The target is a DUF1311 domain-containing protein from Enterobacterales: MNHTKIVPSLFVFIPFVLHASNPCSDIKLSAQVFLCSKVTFEHSDSELNNTYKNLLSTVRKEYSTQPDLAVEYIEKIKSSQRAWLNFRDANCAVYSFQIDEKSQAYDTAMYSCKNDMTRERIEGLKDILAQ

The starting design is an 89-residue minibinder: MKIIKIKGIDLDEEEKEKIEKLLKKIAKSFKEIDEIEIDFKYSEKKDKGYLSAQLILKSGKNPVVFELTGENIKELIFIIKPLFKFLKQ

Predicted structure:
């Protein structure tokens, strides 16, 4: 009679431990405010990148019969985006200046500031798209 | 008018005014809140935060409680501000 190996024990438990809960639900502690701020900014930053790529794609399509204008318009959009990214970093450093930069509160303030600015910029890029 | 209670440690007048202004803004944003209490204490364990605040939002029978930590009042203010943005959604 062959010994039956019990294989399925590996799947019972580890996935629950690794599955991240929504960090913005049921906030009670400072560390949860930090994590929610971080995730919220990561989402808005991803949306910004997608909106920016969509804007460039739309300009290429709409100016397909005017390639010199398309190049010029895209270069202005790229220059504007680089300048804005630098401004976001500098502005949020001013916003958070009075907080010890080694603290979790500093990172929370930075993520919150960046998220607010990023949401505003997304709307600005969408306004360009709608022209 | 909503009730604001600031307890636990002696704050200077500038700190107290900042906390009151922040808590009044929060109370205004949430129609169902009757009272906001914040109770400050120094941490005894000397972890990374040495100042803690228990923030309590009272709206009838089930209060909502937050346990916040930081090195000083300024850090706690910068934690409370985004906290209330998340609660407004």
């Amino acid at each position: 009679m062959n010994h039956t190996k019990i294989v399925p024990s590996l799947f019972v438990f580890i996935p629950f431990v690794l599955h991240a809960s929504n960090p913005c639900s049921d906030i009670k502690l400072s560390a949860q405010v930090f994590l929610c701020s971080k995730v919220t900014f990561e989402h808005s930053d991803s949306e910004l990148n997608n909106t920016y790529k969509n804007l460039l794609s739309t300009v290429r399509k709409e100016y397909s019969t005017q390639p010199d204008l398309a190049v010029e318009y895209i270069e202005k959009i790229k220059s504007s985006q680089r300048a804005w990214l630098n401004f976001r970093d500098a502005n949020c450093a001013v916003y958070s200046f009075q907080i010890d930069e080694k603290s979790q509160a500093y990172d929370t303030a930075m993520y919150s500031c960046k998220n607010d600015m990023t949401r505003e910029r997304i709307e600005g890029l969408k306004d360009i798209l709608a022209q | 008018m909503k009730i604001i209670k600031i307890k636990g440690i002696d704050l200077d007048e500038e700190e107290k005014e900042k906390i009151e202004k922040l808590l009044k803004k929060i109370a205004k944003s949430f129609k169902e809140i009757d009272e906001i209490e914040i109770d400050f204490k120094y941490s005894e364990k000397k972890d990374k935060g040495y100042l803690s605040a228990q923030l309590i939002l009272k709206s009838g029978k089930n209060p909502v409680v937050f346990e916040l930590t930081g090195e000083n009042i300024k850090e706690l203010i910068f934690i409370i501000k985004p906290l209330f943005k998340f609660l407004k959604q």

The target site combines helical residues, including Val33, Thr40, Tyr95, Ala105 and Asp116, with loop residues Ile27 to Leu29, Gln98 to Asp100, and Ser103. The binder meets it mainly with its fourth strand and second helix. Every structure and outcome here is computed, and no affinity is measured. Each variant mutates the parent sequence, the best binder so far.

Problem. Binder loop residue Glu71 lies near the target's like-charged Asp100, and helix residue Leu83 rests against target Ile27 and Val33. Consider Glu71→Pro + Leu83→Gln. Does it raise, lower or preserve predicted binding?

Solution. It lowers it sharply, leaving no reliably modelled complex. Glutamine may be too polar for that hydrophobic patch, or proline may strain the loop.

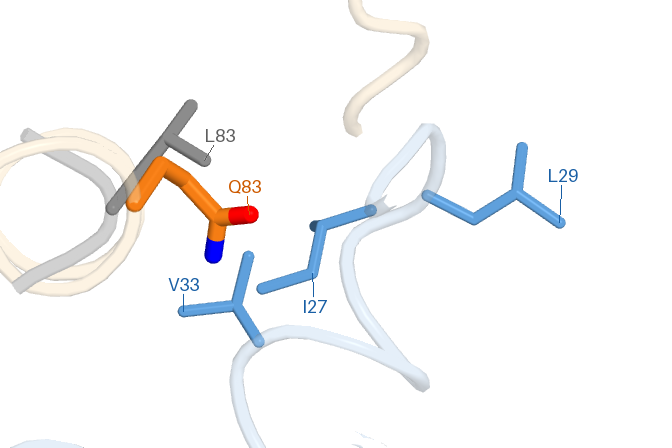
Leu83→Gln overlaid on the parent's pose near target Ile27, Leu29 and Val33, with the old side chain gray, the new orange and target residues blue. Throughout, dashed lines are the polar contacts of just the one model drawn; the text follows the consensus of the predictions, so the two can differ.

Problem. On the binder helix, Phe78 touches target Tyr95, Ile99 and Ala109, while Lys85 forms a salt bridge with target Asp116. After Phe78→Gln + Lys85→Ser, how well does the binder bind?

Solution. Much less well, the prediction says. Gln78 keeps Ile99 and Ala109 but misses Tyr95, and Ser85 finds no lasting partner. Losing either the ring or the charge pair could be responsible.

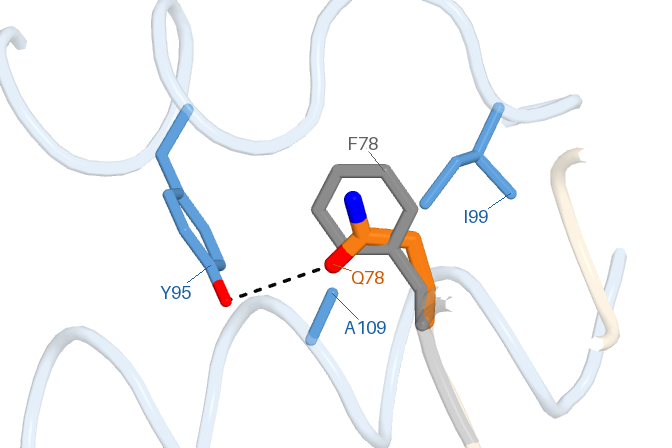
Phe78→Gln with target Tyr95, Ile99 and Ala109.

Problem. Phe66, on the binder's fourth strand, lies against target Ile27 and Lys28. Does Phe66→Tyr weaken the interaction?

Solution. No, the predicted interaction is essentially unaffected. Tyrosine keeps both contacts, suggesting that the ring does the work and the hydroxyl adds little.

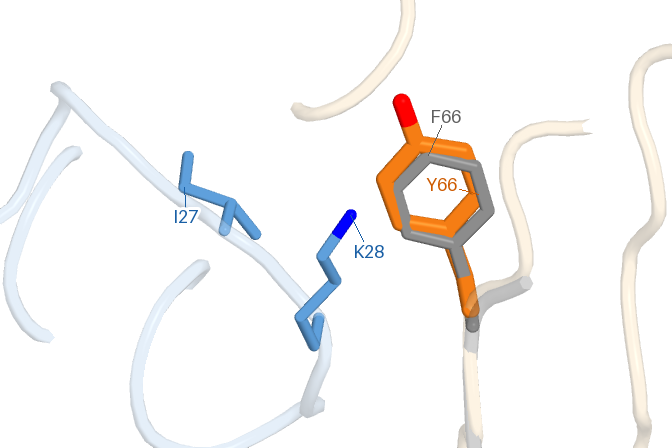
Phe66→Tyr with target Ile27 and Lys28.

Problem. Binder Lys81 grazes target Tyr95, a helical turn from the Lys85 bridge to target Asp116. Imagine a version differing only by Lys81→Asp + Lys85→Phe. How would its affinity compare?

Solution. Predicted affinity is far lower, with no dependable placement on the target. Two positive charges vanish and a negative one appears, which plausibly suits the surface around Asp116 poorly.

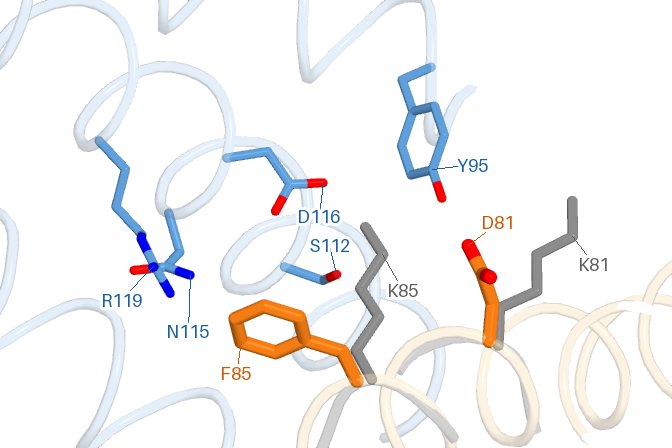
Lys81→Asp + Lys85→Phe with target Tyr95, Ser112, Asn115, Asp116 and Arg119.

Problem. Binder strand residue Leu68 brushes target Lys28, Leu29 and Ser30, and helix residue Lys74 contacts and hydrogen-bonds to target Gln98. How does Leu68→Glu + Lys74→Tyr alter recognition?

Solution. Predicted recognition worsens greatly, and the binder's position becomes uncertain. Burying a charge at 68 could be costly, though the tyrosine may share the blame.

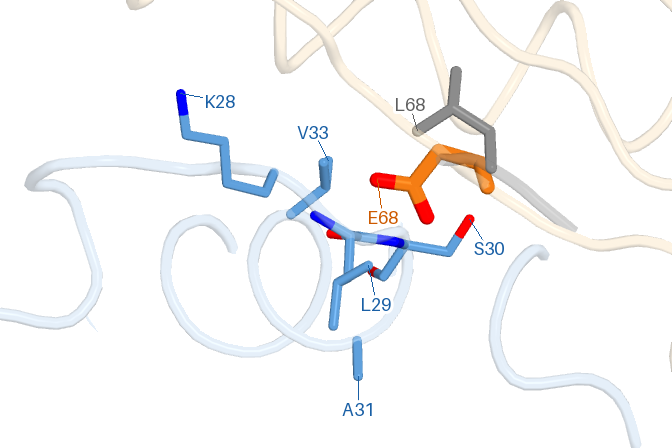
Leu68→Glu overlaid on the parent's pose near target Lys28, Leu29, Ser30, Ala31 and Val33.

Problem. Binder Glu71 still sits near target Asp100, and Pro82, within the binder helix, touches target Val33. Consider Glu71→Gln + Pro82→Ala. Does it raise, lower or preserve predicted binding?

Solution. It raises it, and this variant becomes the parent sequence. Gln71 lightly meets target Asp100 and Ser103, while Ala82 skims target Val33, Ser37, Thr108 and Ser112. Binder Glu75 gains a hydrogen bond to target Ser103, and Lys85 one to target Ser112. Relieved charge repulsion and a more regular helix are both plausible causes, and this pair cannot separate them.

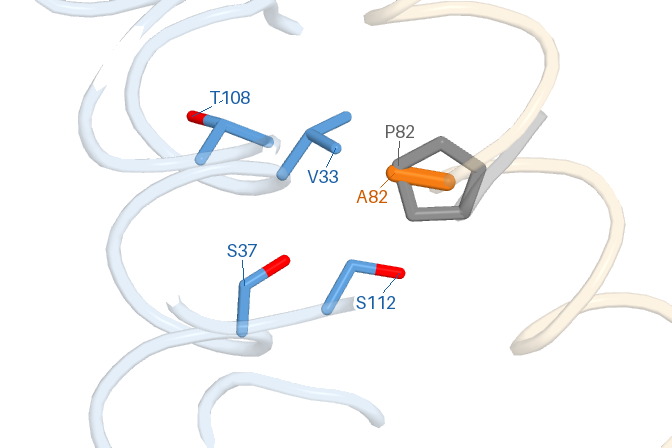
Pro82→Ala with target Val33, Ser37, Thr108 and Ser112.

Problem. In the new parent sequence, binder Lys74 only grazes target Gln98. After Lys74→Ile, how well does the binder bind?

Solution. Probably about as well as before, by prediction, so lysine stays. Isoleucine sits more firmly against Gln98, and binder Phe78 picks up target Ala109, but these added contacts apparently matter little.

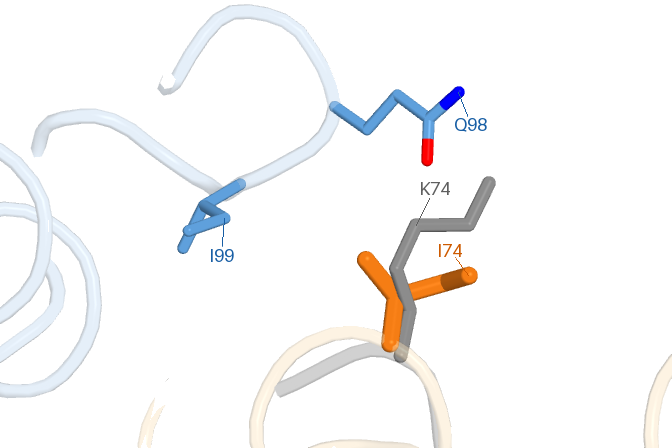
Lys74→Ile with target Gln98 and Ile99.

Problem. Binder Glu75 lies against target Ile99 and Ala105 and hydrogen-bonds to Ser103, while binder Ala82 makes only light contacts. Does Glu75→Ala + Ala82→Gly weaken the interaction?

Solution. Yes, the predicted interaction weakens severely, and the binder shifts. Ala75 now meets target Gln98, Gly82 loses its contacts, and the strand's backbone hydrogen bonds to target Lys28 and Ser30 disappear. New contacts, including a salt bridge from binder Lys48 to target Glu101, do not compensate. Trimming Glu75 may remove an anchor, and glycine may loosen the helix.

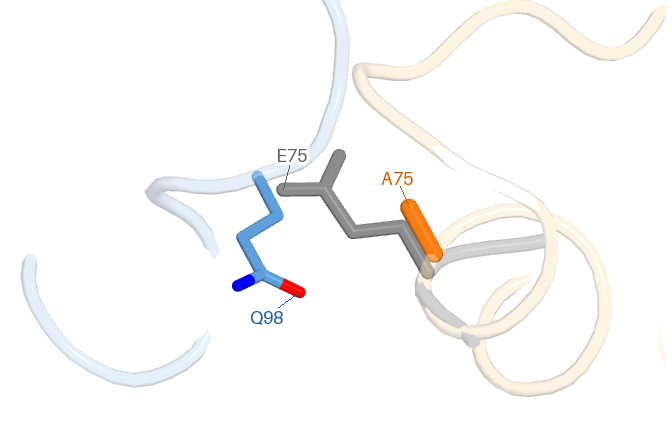
Glu75→Ala near target Gln98, with the old binder overlaid on the new pose.

Problem. Binder strand residue Thr69 hydrogen-bonds through its backbone to target Ser30. Imagine a version differing only by Thr69→Ile. How would its affinity compare?

Solution. Predicted affinity is comparable, and threonine is retained. The bond survives, presumably because it needs only the backbone and both β-branched residues suit a strand.

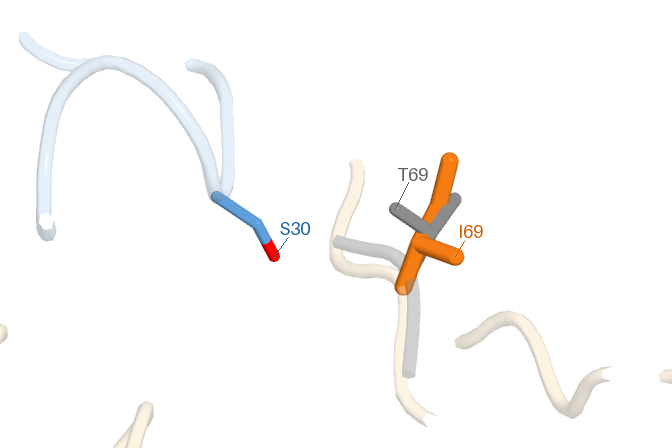
Thr69→Ile with target Ser30.

Problem. Binder Phe66 covers target Ile27 and Lys28, and binder Phe78 meets target Tyr95 and Ile99. How does Phe66→Arg + Phe78→Val alter recognition?

Solution. Predicted recognition worsens. Arg66 keeps Lys28 but trades nonpolar contact with Ile27 for a hydrogen bond to its backbone. Val78 reaches Ile99 and Ala109 but not Tyr95, and binder Leu68 gains target Leu29. Either lost ring may explain the decline.

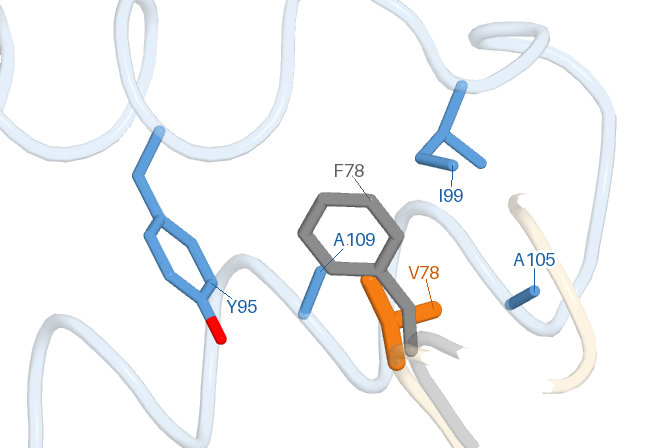
Phe78→Val with target Tyr95, Ile99, Ala105 and Ala109.

Problem. Binder Glu75 spans target Ile99 and Ala105 to hydrogen-bond with Ser103. Consider Glu75→Gln alone. Does it raise, lower or preserve predicted binding?

Solution. It lowers it steeply. Glutamine keeps the Ile99 and Ala105 contacts but loses the hydrogen bond. Since the two side chains are nearly the same shape, the carboxylate, a stronger acceptor than an amide, seems to be what counts.

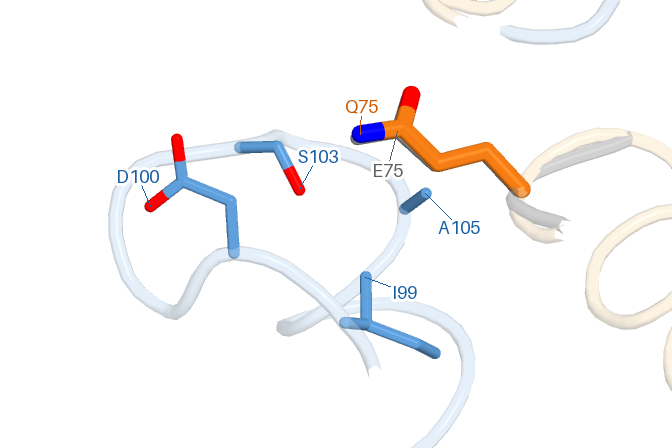
Glu75→Gln with target Ile99, Asp100, Ser103 and Ala105.

Problem. Binder Leu83 nestles against target Ile27 and Val33. After Leu83→Val, how well does the binder bind?

Solution. It is predicted to bind far less well. Valine touches Val33 but falls short of Ile27, and binder Phe86 loses target Thr40. Hydrophobicity alone appears insufficient: leucine's reach and greater comfort in a helix probably matter too.

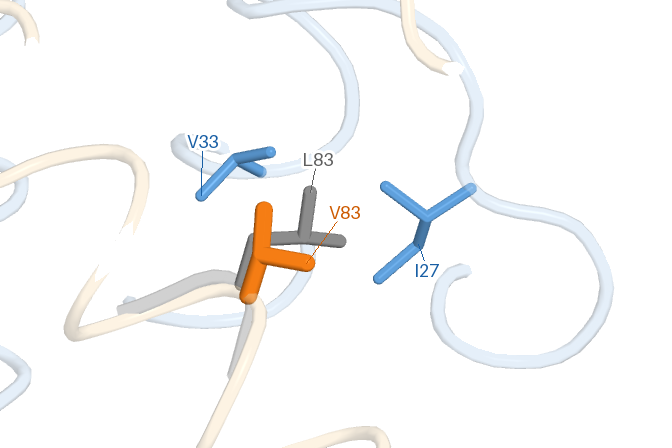
Leu83→Val with target Ile27 and Val33.

Problem. Binder Lys85 hydrogen-bonds to target Ser112 and lies along target Asp116, forming a salt bridge. Does Lys85→His weaken the interaction?

Solution. Yes, it weakens the predicted interaction. Histidine manages only a hydrogen bond to Asp116. Shorter and mostly uncharged, it is likely a poor substitute in a charge pair, consistent with the earlier serine and phenylalanine variants.

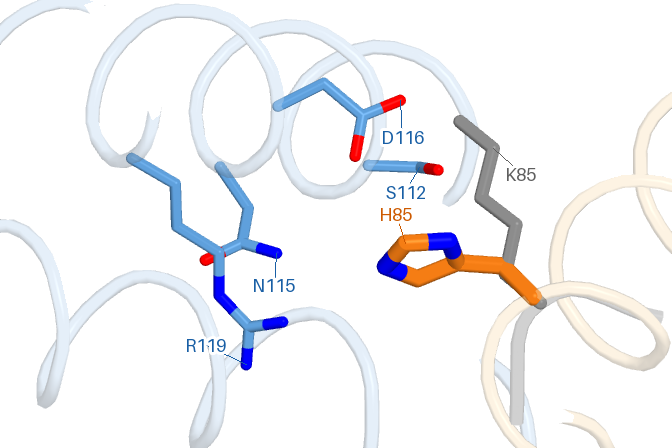
Lys85→His with target Ser112, Asn115, Asp116 and Arg119.

Problem. Binder strand residue Val65 just reaches target Lys28, and binder Glu75 engages target Ile99, Ser103 and Ala105. Imagine a version differing only by Val65→Tyr + Glu75→Phe. How would its affinity compare?

Solution. Predicted affinity is far lower, and no trustworthy arrangement emerges. Phenylalanine cannot hydrogen-bond to Ser103, a likely cause given the glutamine result, though Tyr65's own effect is unknown.

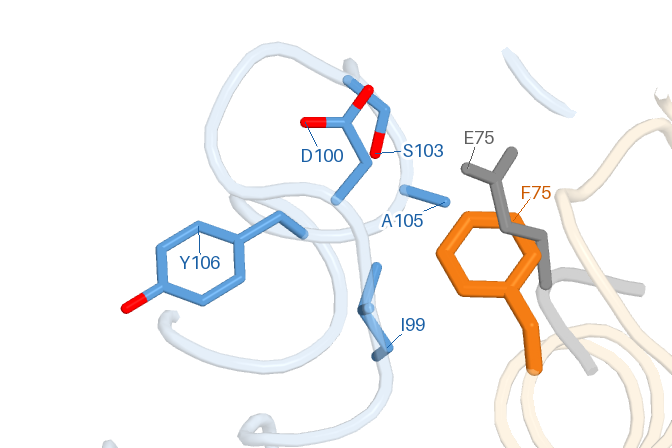
Glu75→Phe with target Ile99, Asp100, Ser103, Ala105 and Tyr106.

Problem. Binder strand residue Glu67 shares a backbone-to-backbone hydrogen bond with target Lys28. How does Glu67→Gln alter recognition?

Solution. Predicted recognition is essentially unchanged, and the parent sequence stands. The bond persists. The same substitution that was costly at 75 is tolerated here, presumably because this contact uses the main chain.

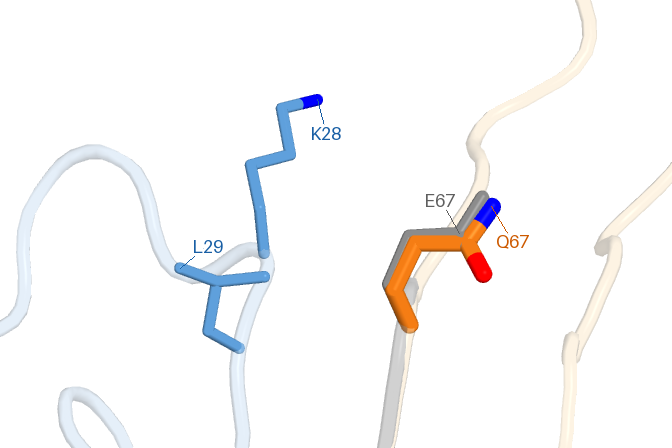
Glu67→Gln with target Lys28 and Leu29.

Problem. Phe86, near the end of the binder helix, contacts target Ile27, Cys36, Ser37 and Thr40. Consider Phe86→Leu. Does it raise, lower or preserve predicted binding?

Solution. It raises it, and Leu86 joins the parent sequence. Leucine keeps all those partners and adds target Val33, although binder Lys85 loses its hydrogen bond to target Ser112. A branched aliphatic side chain may fit this surface more snugly than a flat ring.

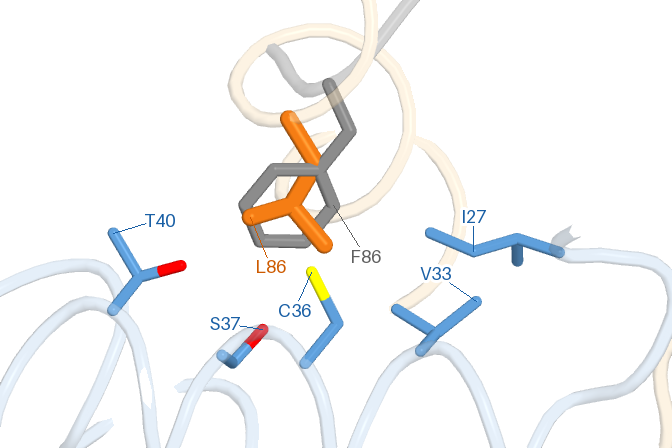
Phe86→Leu with target Ile27, Val33, Cys36, Ser37 and Thr40.

Problem. Binder Gln71 brushes target Asp100 and Ser103, and binder Ala82 skims target Val33, Ser37, Thr108 and Ser112. After Gln71→Thr + Ala82→Asp, how well does the binder bind?

Solution. Less well, according to the prediction. Thr71 has no steady partner. Asp82 presses against Thr108 and Ser112, and both it and binder Lys85 hydrogen-bond to Ser112. However, binder Glu75 loses target Ser103 and binder Ile79 loses target Val33. Those losses may outweigh the gains, but neither mutation is isolated.

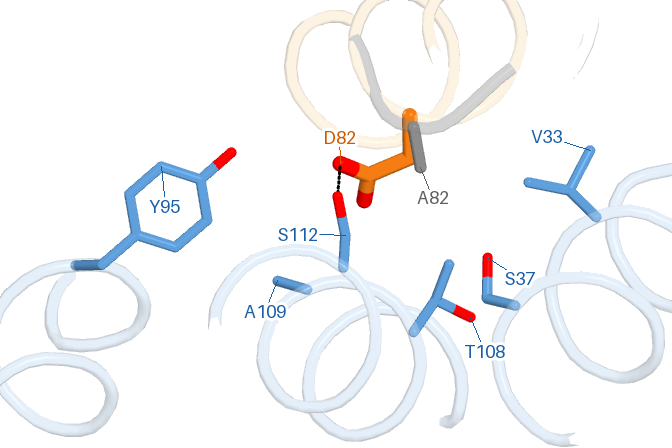
Ala82→Asp with target Val33, Ser37, Tyr95, Thr108, Ala109 and Ser112.

Problem. Lys41, on the binder's second strand, has no persistent target contact. Does Lys41→Arg weaken the interaction?

Solution. No, the predicted interaction is about the same, and lysine remains. Arginine keeps the charge and likewise stays clear of the target.

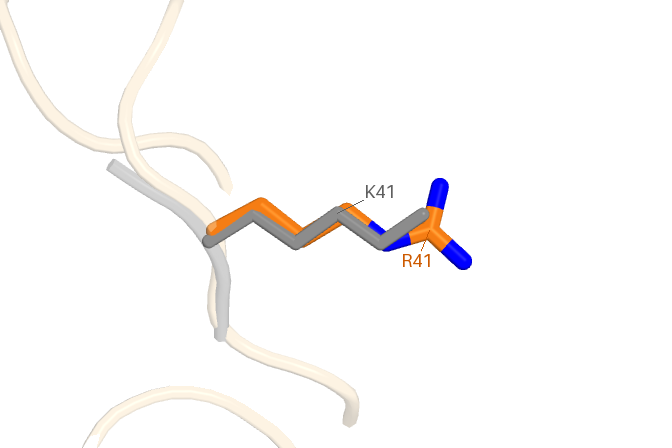
Lys41→Arg, with no target residue near enough to draw.

Problem. Binder Glu75 engages target Ile99, Ser103 and Ala105, while binder Leu86 touches target Ile27, Val33, Cys36, Ser37 and Thr40. Imagine a version differing only by Glu75→Asp + Leu86→Val. How would its affinity compare?

Solution. Predicted affinity is lower. Asp75 retains only Ala105, and Val86 only Cys36. Each keeps its chemical character but is shorter, so lost reach at either position is the likely cause.

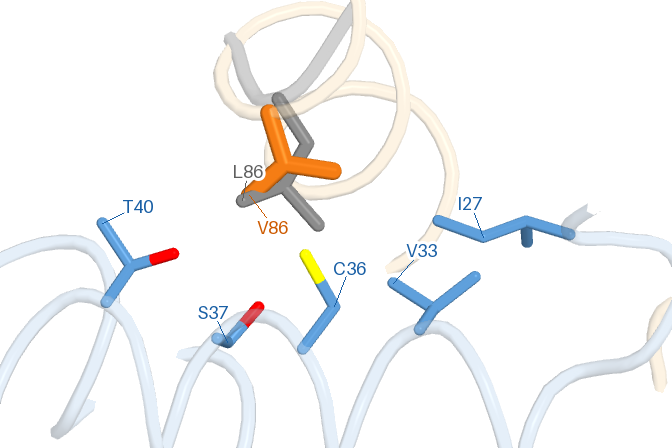
Leu86→Val with target Ile27, Val33, Cys36, Ser37 and Thr40.

The best design overall carries Glu71→Gln + Pro82→Ala + Phe86→Leu. It is predicted to bind far better than the start, with a confidently modelled interface.

Its sequence is: MKIIKIKGIDLDEEEKEKIEKLLKKIAKSFKEIDEIEIDFKYSEKKDKGYLSAQLILKSGKNPVVFELTGQNIKELIFIIKALFKLLKQ

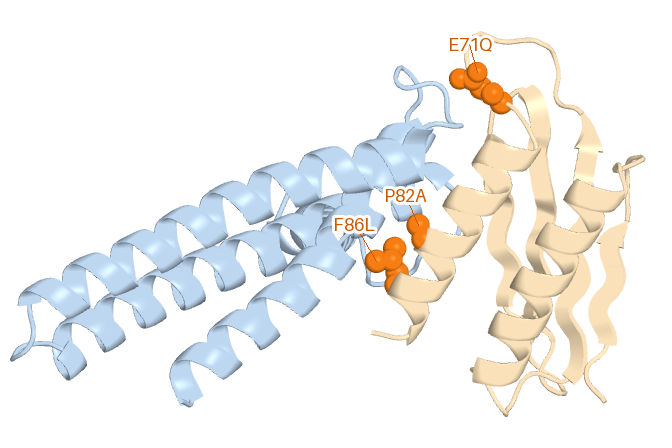
The final complex, target pale blue and binder pale orange, with side chains that differ from the start as orange spheres.

What does this target want from a binder? The predictions favor a strand whose backbone, at 67 and 69, hydrogen-bonds to target Lys28 and Ser30. Those side chains allow some latitude, and either phenylalanine or tyrosine serves at 66.

Along the binder helix, they favor leucines at 83 and 86 for the target patch around Ile27 and Val33, beside the untested Ile79. Glutamate at 75 suits target Ser103, and lysine at 85 suits target Asp116. Phe78 against target Tyr95 and Ile99, neutral Gln71 near target Asp100, and small, helix-friendly Ala82 are also favored, though these are only tested in combinations.

The predictions argue against shortening the leucines, neutralizing or trimming Glu75, and removing the charge at 85. Extra contacts elsewhere do not appear to repay those losses.